Q: How does a small protein grip a helical surface where greasy leucines and phenylalanines sit among charged lysines and glutamates?

A: It has to cover the hydrocarbon while leaving the charges access to water or a partner. Here that surface belongs to the 26S proteasome non-ATPase regulatory subunit 1-like protein of Diaphorina citri, and the binder is a 78-residue miniprotein. Every structure and outcome here is a computed prediction, untested by experiment.

Q: These are the starting sequences.

Target: MIELKEFSLKKLNDIVDDFWPEVSEAIQKIEILHEDKGFPQYKLAALVASKVYFHLGSFSDSLQYALGAGDLFDVRNDTVYVKTIICKYSNIQIFRYSNVQIFRYSNSTKNFLS

Binder: QKLSSKNFSLEELKAAVSEFEESEEIFKKLEKKFEKAAKKGKLSKKHKKKFSKLKKKQKKLYKENIKYMIIILEYKDQ

This is the structural model for those sequences.
Amino acid sequence: MIELKEFSLKKLNDIVDDFWPEVSEAIQKIEILHEDKGFPQYKLAALVASKVYFHLGSFSDSLQYALGAGDLFDVRNDTVYVKTIICKYSNIQIFRYSNVQIFRYSNSTKNFLS
Amino acid sequence: QKLSSKNFSLEELKAAVSEFEESEEIFKKLEKKFEKAAKKGKLSKKHKKKFSKLKKKQKKLYKENIKYMIIILEYKDQ
Repeated sequence: MIELKEFSLKKLNDIVDDFWPEVSEAIQKIEILHEDKGFPQYKLAALVASKVYFHLGSFSDSLQYALGAGDLFDVRNDTVYVKTIICKYSNIQIFRYSNVQIFRYSNSTKNFLS
Repeated sequence: QKLSSKNFSLEELKAAVSEFEESEEIFKKLEKKFEKAAKKGKLSKKHKKKFSKLKKKQKKLYKENIKYMIIILEYKDQ
């Protein structure tokens, strides 16, 4: 059963950019898998959740789960998803006292939605 | 639609995964052939249209198999 769960998470991660509406219906179940640290693929569950929240435009939740994915979140990957997470993280560090203005200026979701 | 492991046996889930993998492998091989022919300018309009219909069928299979994958993720051992 663990092998089928691993296959399923890897497949969901591969296709989430195209099928995030369908995957989002089960987001709570994916979050529960991440919370189970005894599950060998709990970091991959975080990565899938991060990508779902990215497509939903919830960049704070997306960043939180990207951090939970540890080294599975590859900062060297030149994708809109990775760039968005890096931008959100950097803006929090630079503009933590002007959160409303930073949120509207730096996180226009229309520039990153496919 | 309700996602529940109570509706599916482990063997049914294994069979669904195996069928999906076979379909995916066949489609990926066809996709590569179409991409090579397109780069060489050797794709007819009829073949482009047929491949577009196959893409739509494969997209429907992905949506259906996402339901099985979620059921697998919920499946409690024993």

The first step is Leu10→Glu, in the binder's first helix, where the leucine rests against the target's Met1. How is predicted binding affected?

A: Positively. Glu10 keeps that contact and adds a hydrogen bond to the backbone of Met1, which may help secure the end of the target chain. The change is carried forward.

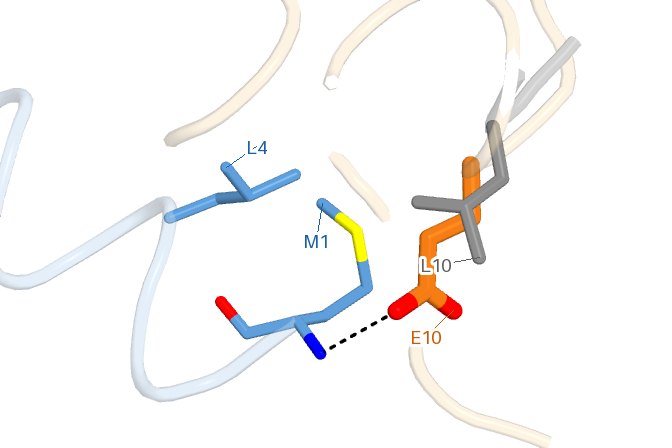
Leu10→Glu near the target's Met1 and Leu4, with the old side chain gray, the new one orange and target residues blue. Each close-up shows one of several predicted models, with close polar atoms joined by dashes; the description keeps to bonds found in a majority of the models.

Q: In the binder's second helix, Leu73 touches the target's Lys5, Ser8, Leu9 and Leu33, and Glu74 forms a salt bridge with its Lys29. Do Leu73→Ala and Glu74→Arg together hurt binding?

A: Yes, predicted binding falls far below that of the best design so far. Ala73 reaches only Leu9, and Arg74 puts a positive charge beside Lys29. Lost packing and repulsion are both plausible causes, and this step cannot separate them.

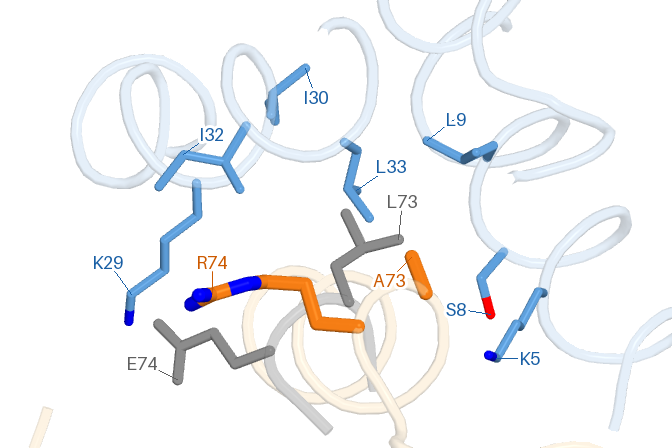
Leu73→Ala and Glu74→Arg with the target's Lys5, Ser8, Leu9, Lys29 and Leu33.

Q: The binder's Glu10 contacts the target's Met1, while Ile66, in the second helix, lies against the target's Leu12, Ile15, Phe19 and Glu22. Briefly: Glu10→Trp with Ile66→Trp, and binding?

A: The pair is predicted to impair it severely. No reliable bound arrangement emerges, so new contacts cannot be described. Tryptophan may be too bulky for the space Ile66 fills, but either change could be responsible.

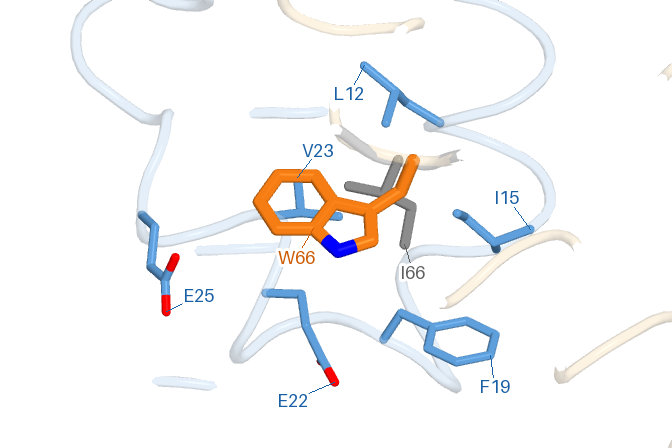
Ile66→Trp near the target's Leu12, Ile15, Phe19 and Glu22.

Q: The binder's Lys2, in a loop, has no lasting contact with the target. Is binding diminished in the Lys2→Arg variant?

A: No, it is predicted to be about the same. Arginine keeps the charge and also stays clear of the target. Lys2 is retained.

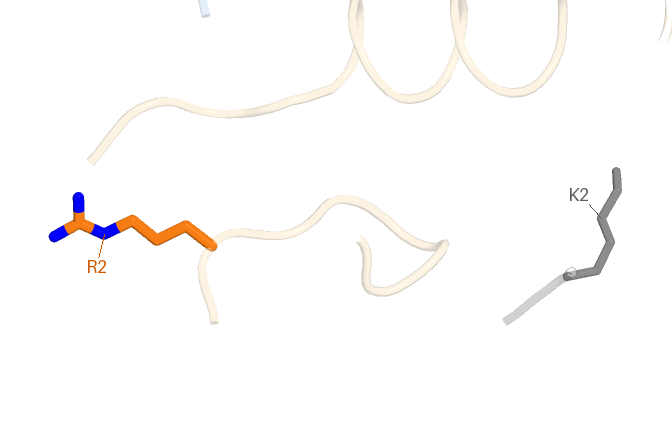
Lys2→Arg, with the old binder laid onto the new pose and no target residue close enough to draw.

Q: Glu24, in the binder's first helix, forms a salt bridge with the target's Lys11. Met69, in the second, touches the target's Ser8, Lys11 and Leu12. What do Glu24→Thr and Met69→His do?

A: They weaken predicted binding. Thr24 loses the bridge, though the binder's Glu21 picks one up with Lys11. His69 keeps methionine's neighbors, reaches the target's Phe7 and hydrogen-bonds to Ser8, while the binder's Phe20 loses Phe7 and Lys11. The polar gains may not repay the lost nonpolar packing, but neither change is isolated.

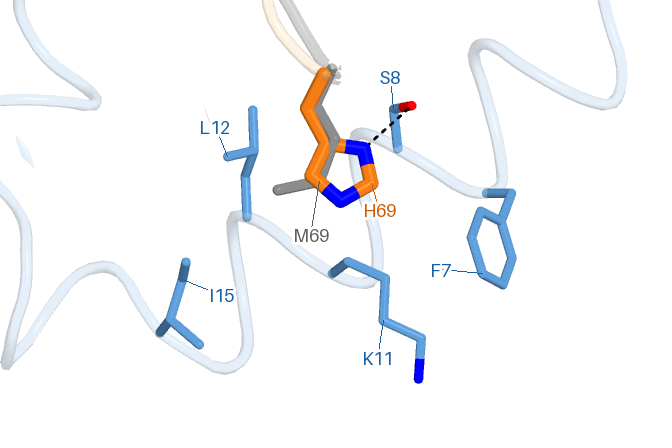
Met69→His among the target's Phe7, Ser8, Lys11 and Leu12.

Q: Ile72, late in the binder's second helix, covers the target's Met1, Leu4 and Lys5. Does Ile72→Pro hurt binding?

A: Yes, badly, according to the prediction. Pro72 touches only Leu4, and the binder also loses the Glu10 hydrogen bond and Phe20's packing. Proline lacks the backbone NH that a helix uses for hydrogen bonding, so it probably distorts this stretch while covering less surface.

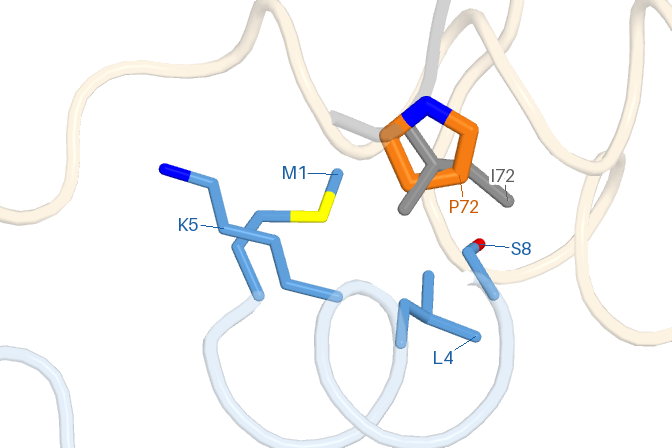
Ile72→Pro beside the target's Met1, Leu4 and Lys5.

Q: Lys14, in the binder's first helix, leans on the target's Leu4, and Gln58, in the second, has no regular target contact. What is predicted for Lys14→Arg with Gln58→Thr?

A: Improved binding. Arg14 keeps Leu4 and adds a salt bridge to the target's Glu3, while Thr58 stays out of contact. Arginine's reach is the likelier explanation, though it is not tested alone. Both changes join the best design so far. The binder's Glu10 loses its hydrogen bond here, so that bond appears dispensable.

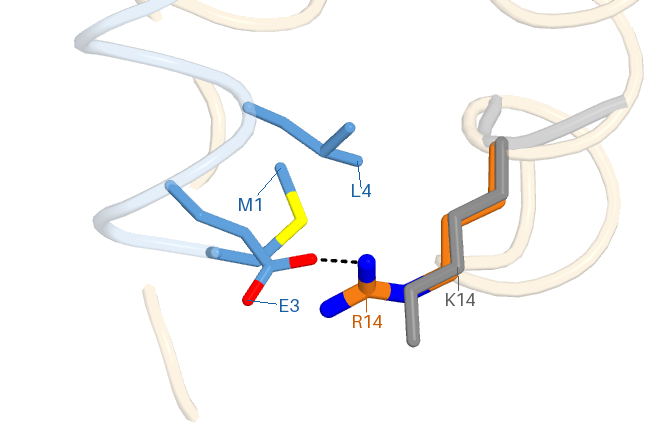
Lys14→Arg with the target's Glu3 and Leu4.

Q: The binder's Glu21, in the first helix, touches the target's Phe7, and Lys59, in the second, touches the target's Phe19. Is binding diminished with Glu21→Lys and Lys59→Arg?

A: No, the prediction is that it is enhanced, and both are kept. Each new residue meets the same ring as before. Positive side chains can pair well with aromatic rings, but the contacts do not explain the gain.

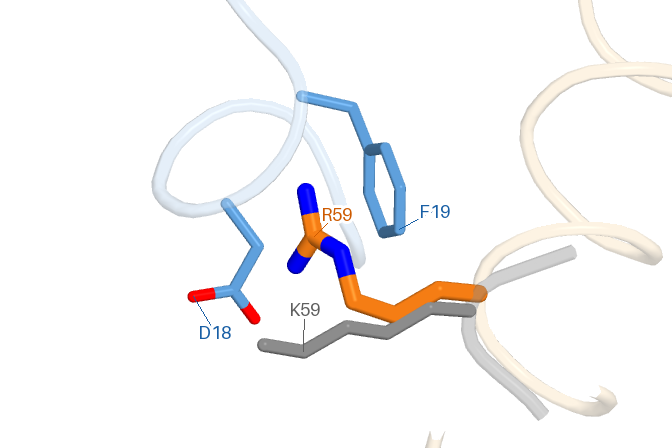
Lys59→Arg near the target's Asp18 and Phe19.

Q: Lys32, in the binder's first helix, makes no consistent target contact. How is binding affected by Lys32→Arg?

A: It isn't, really, in the prediction. Arg32 finds no partner on the target either, and the lysine stays.

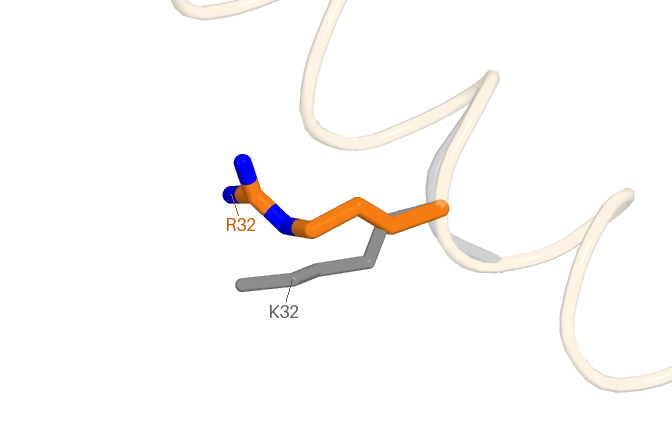
Lys32→Arg, with no target residue near enough to draw.

Q: The binder's Met69 sits against the target's Ser8, Lys11 and Leu12. Its loop residue Tyr75 touches the target's Met1 and makes a backbone hydrogen bond with the target's Lys5. Do Met69→Phe and Tyr75→Phe hurt?

A: No, predicted binding is essentially unchanged. Both phenylalanines preserve the contacts, presumably because they offer comparable nonpolar surface. Neither is adopted.

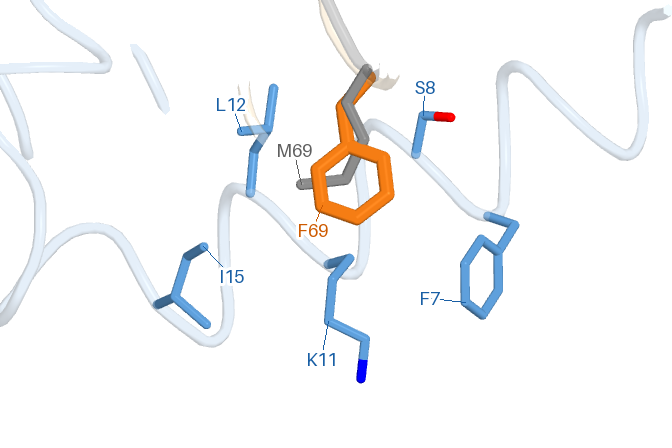
Met69→Phe among the target's Ser8, Lys11 and Leu12.

Q: This step pairs Lys2→Arg, away from the interface, with Met69→Phe, at the position facing the target's Ser8, Lys11 and Leu12. What is the effect on binding?

A: No real effect is predicted. Arg2 remains out of contact and Phe69 has methionine's partners, so the design stays as it is.

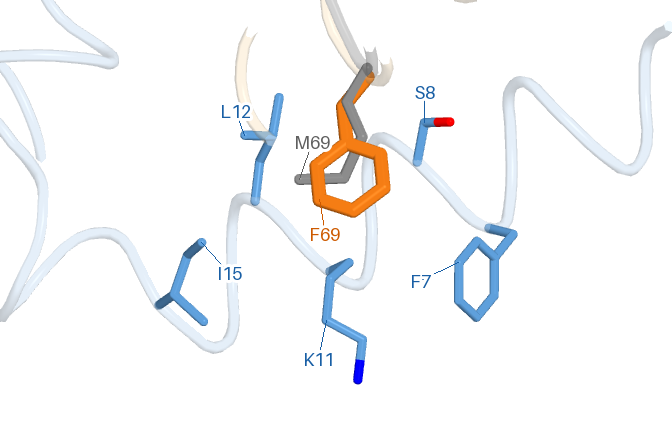
Met69→Phe beside the target's Phe7, Ser8, Lys11 and Leu12.

Q: Lys76, in the binder's tail, has no stable target contact. Is binding diminished in the Lys76→Glu variant?

A: No, computed binding holds about level. Glu76 also lacks a target partner, which probably explains why reversing the charge matters so little. The change is dropped.

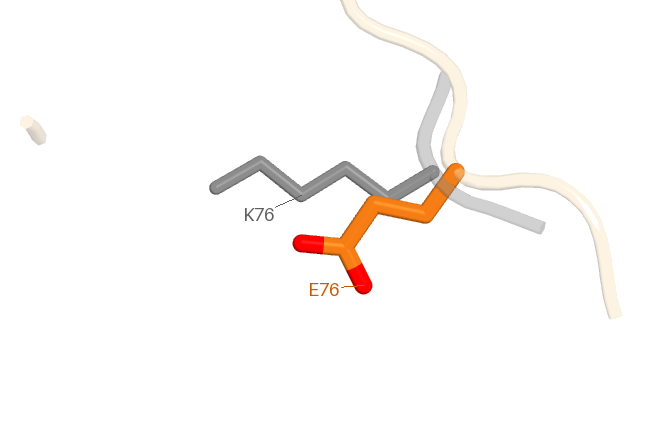
Lys76→Glu, with no target residue in drawing range.

Q: The binder's Lys63, in the second helix, touches the target's Phe19 and forms a salt bridge with its Glu22. The binder's Glu74 bridges to the target's Lys29. How do Lys63→Leu and Glu74→Asp affect binding?

A: Hardly at all, as modelled. Both bridges vanish, yet Leu63 still touches Phe19 and Glu22, and Asp74 still touches Lys29. These charge pairs may contribute little because water competes for them. The earlier residues stay.

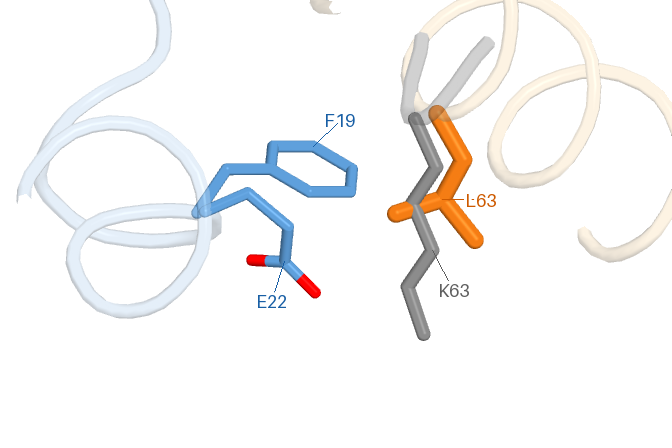
Lys63→Leu against the target's Phe19 and Glu22.

Q: Does Met69→Phe alone hurt binding, given methionine's contacts with the target's Ser8, Lys11 and Leu12?

A: No, the prediction is much the same. The ring keeps those partners, and the binder's Ile72 gains a contact with Ser8. There seems to be room for a larger nonpolar group but no reward for it, so Met69 remains.

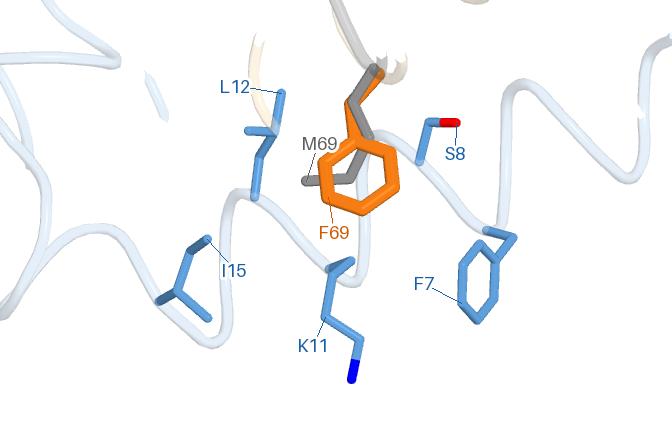
Met69→Phe with the target's Ser8, Lys11, Leu12 and Ile15.

Q: The binder's Leu73 nestles among the target's Lys5, Ser8, Leu9 and Leu33. Briefly: Leu73→Tyr and binding?

A: Predicted binding is heavily impaired. Tyr73 keeps all those neighbors, adds the target's Leu12 and hydrogen-bonds to the backbone of Leu9, so the contacts alone do not explain the loss. The pocket probably suits leucine's size and nonpolar shape better than a long ring with a hydroxyl.

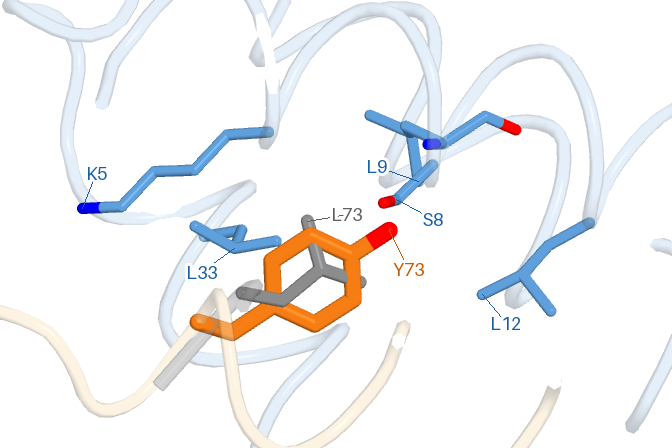
Leu73→Tyr among the target's Lys5, Ser8, Leu9, Leu12 and Leu33.

Q: Leu13, in the binder's first helix, only grazes the target's Met1 and Leu4, while Leu73 fills that same pocket. Is binding diminished with Leu13→Ile and Leu73→Glu?

A: Yes, it is predicted to be greatly diminished. Ile13 settles against Met1. Glu73 touches the target's Lys5 and Leu33 and hydrogen-bonds to its Ser8 and the Leu9 backbone. Those bonds probably cannot repay burying a charge among leucines, though Ile13 may share responsibility.

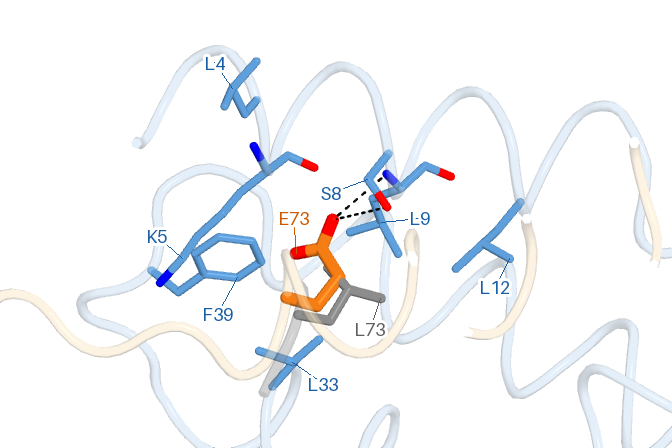
Leu73→Glu near the target's Lys5, Ser8, Leu9 and Leu33.

Q: The binder's Tyr75 touches the target's Met1 and shares a backbone hydrogen bond with the target's Lys5. How is binding affected by Tyr75→Phe alone?

A: Very little, by the prediction. Phe75 keeps both interactions, suggesting that the hydroxyl is unnecessary. With nothing gained, Tyr75 stays.

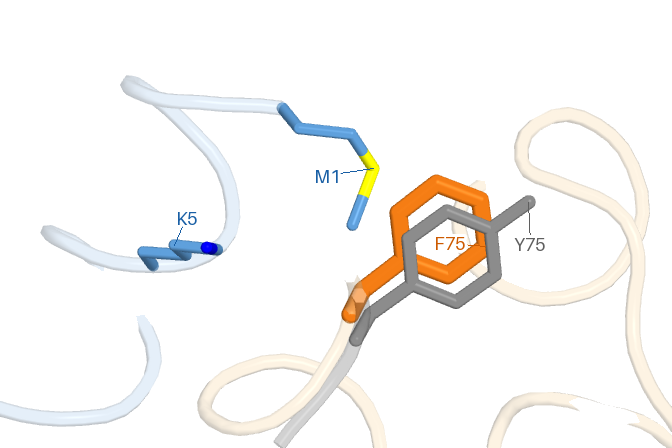
Tyr75→Phe beside the target's Met1 and Lys5.

Q: The binder's Arg59 rests on the target's Phe19, and its Met69 on the target's Ser8, Lys11 and Leu12. Do Arg59→Phe and Met69→Thr hurt binding?

A: Yes, predicted binding is weaker. Phe59 still meets Phe19, but Thr69 no longer reaches Lys11. The binder's Ile66 also loses Leu12, and its Leu73 loses Ser8 and the target's Leu9. Short, polar threonine may loosen the surrounding packing, although it is not tested separately.

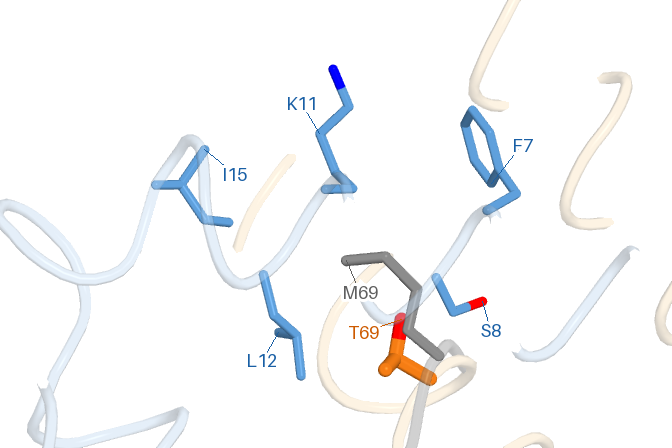
Met69→Thr near the target's Ser8, Lys11 and Leu12.

Q: With the binder's Arg59 on the target's Phe19, and its tail residue Asp77 just brushing the target's Met1, what do Arg59→Ser and Asp77→Asn do to binding?

A: No appreciable effect is predicted. Ser59 still touches Phe19, while Asn77 has no lasting contact. Position 59 seems tolerant, which cautions against crediting arginine for the earlier gain. Neither change is kept.

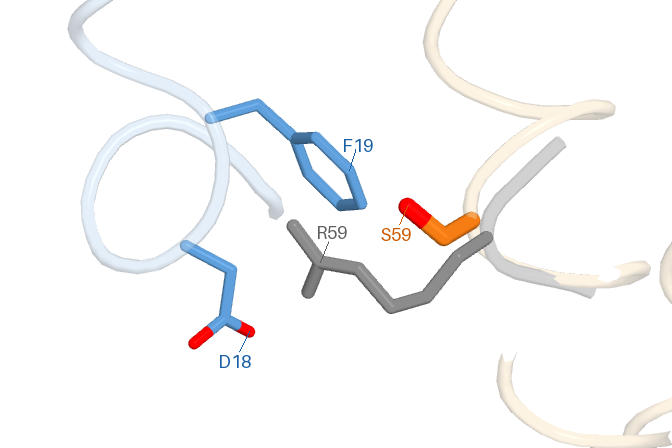
Arg59→Ser near the target's Asp18 and Phe19.

Q: Which design is best overall?

A: The one carrying Leu10→Glu, Lys14→Arg, Glu21→Lys, Gln58→Thr and Lys59→Arg. It is predicted to bind far better than the start, with a confidently modelled interface.

Its sequence: QKLSSKNFSEEELRAAVSEFKESEEIFKKLEKKFEKAAKKGKLSKKHKKKFSKLKKKTRKLYKENIKYMIIILEYKDQ

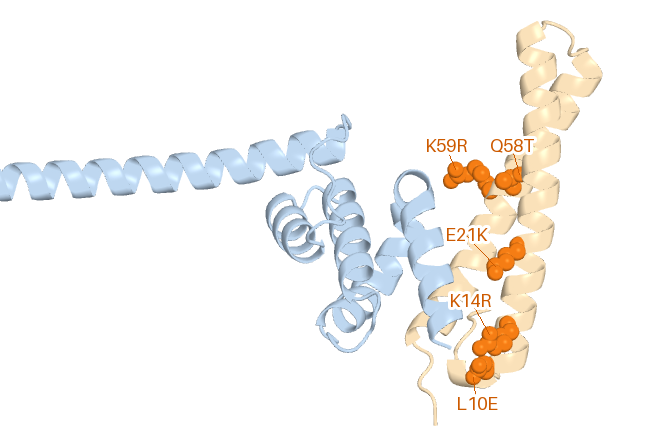
The final complex, with the target pale blue, the binder pale orange and side chains that differ from the start as orange spheres.

Q: What does this target want from a binder?

A: The predictions favor a nonpolar stripe along the binder's second helix: Ile66 against the target's Leu12, Ile15 and Phe19, methionine or phenylalanine at 69 over Leu12, Ile72 on Leu4, and Leu73 between Leu9 and Leu33. Tyrosine or phenylalanine at binder position 75 covers the target's Met1. The binder's Val17, Phe20, Tyr62 and Ile70 add packing but are never varied.

At the rim, the predictions favor binder Glu10 by the target's Met1, Arg14 by its Glu3 and, less certainly, Lys21 by its Phe7. The salt bridges from binder positions 63 and 74 look dispensable.

They argue most clearly against proline at binder position 72 and tyrosine at 73. Paired changes also warn against alanine or glutamate at 73, histidine or threonine at 69, threonine at 24, tryptophan at 10 or 66, and a positive charge facing the target's Lys29. In these predictions, extra hydrogen bonds do not make up for a poorer nonpolar fit.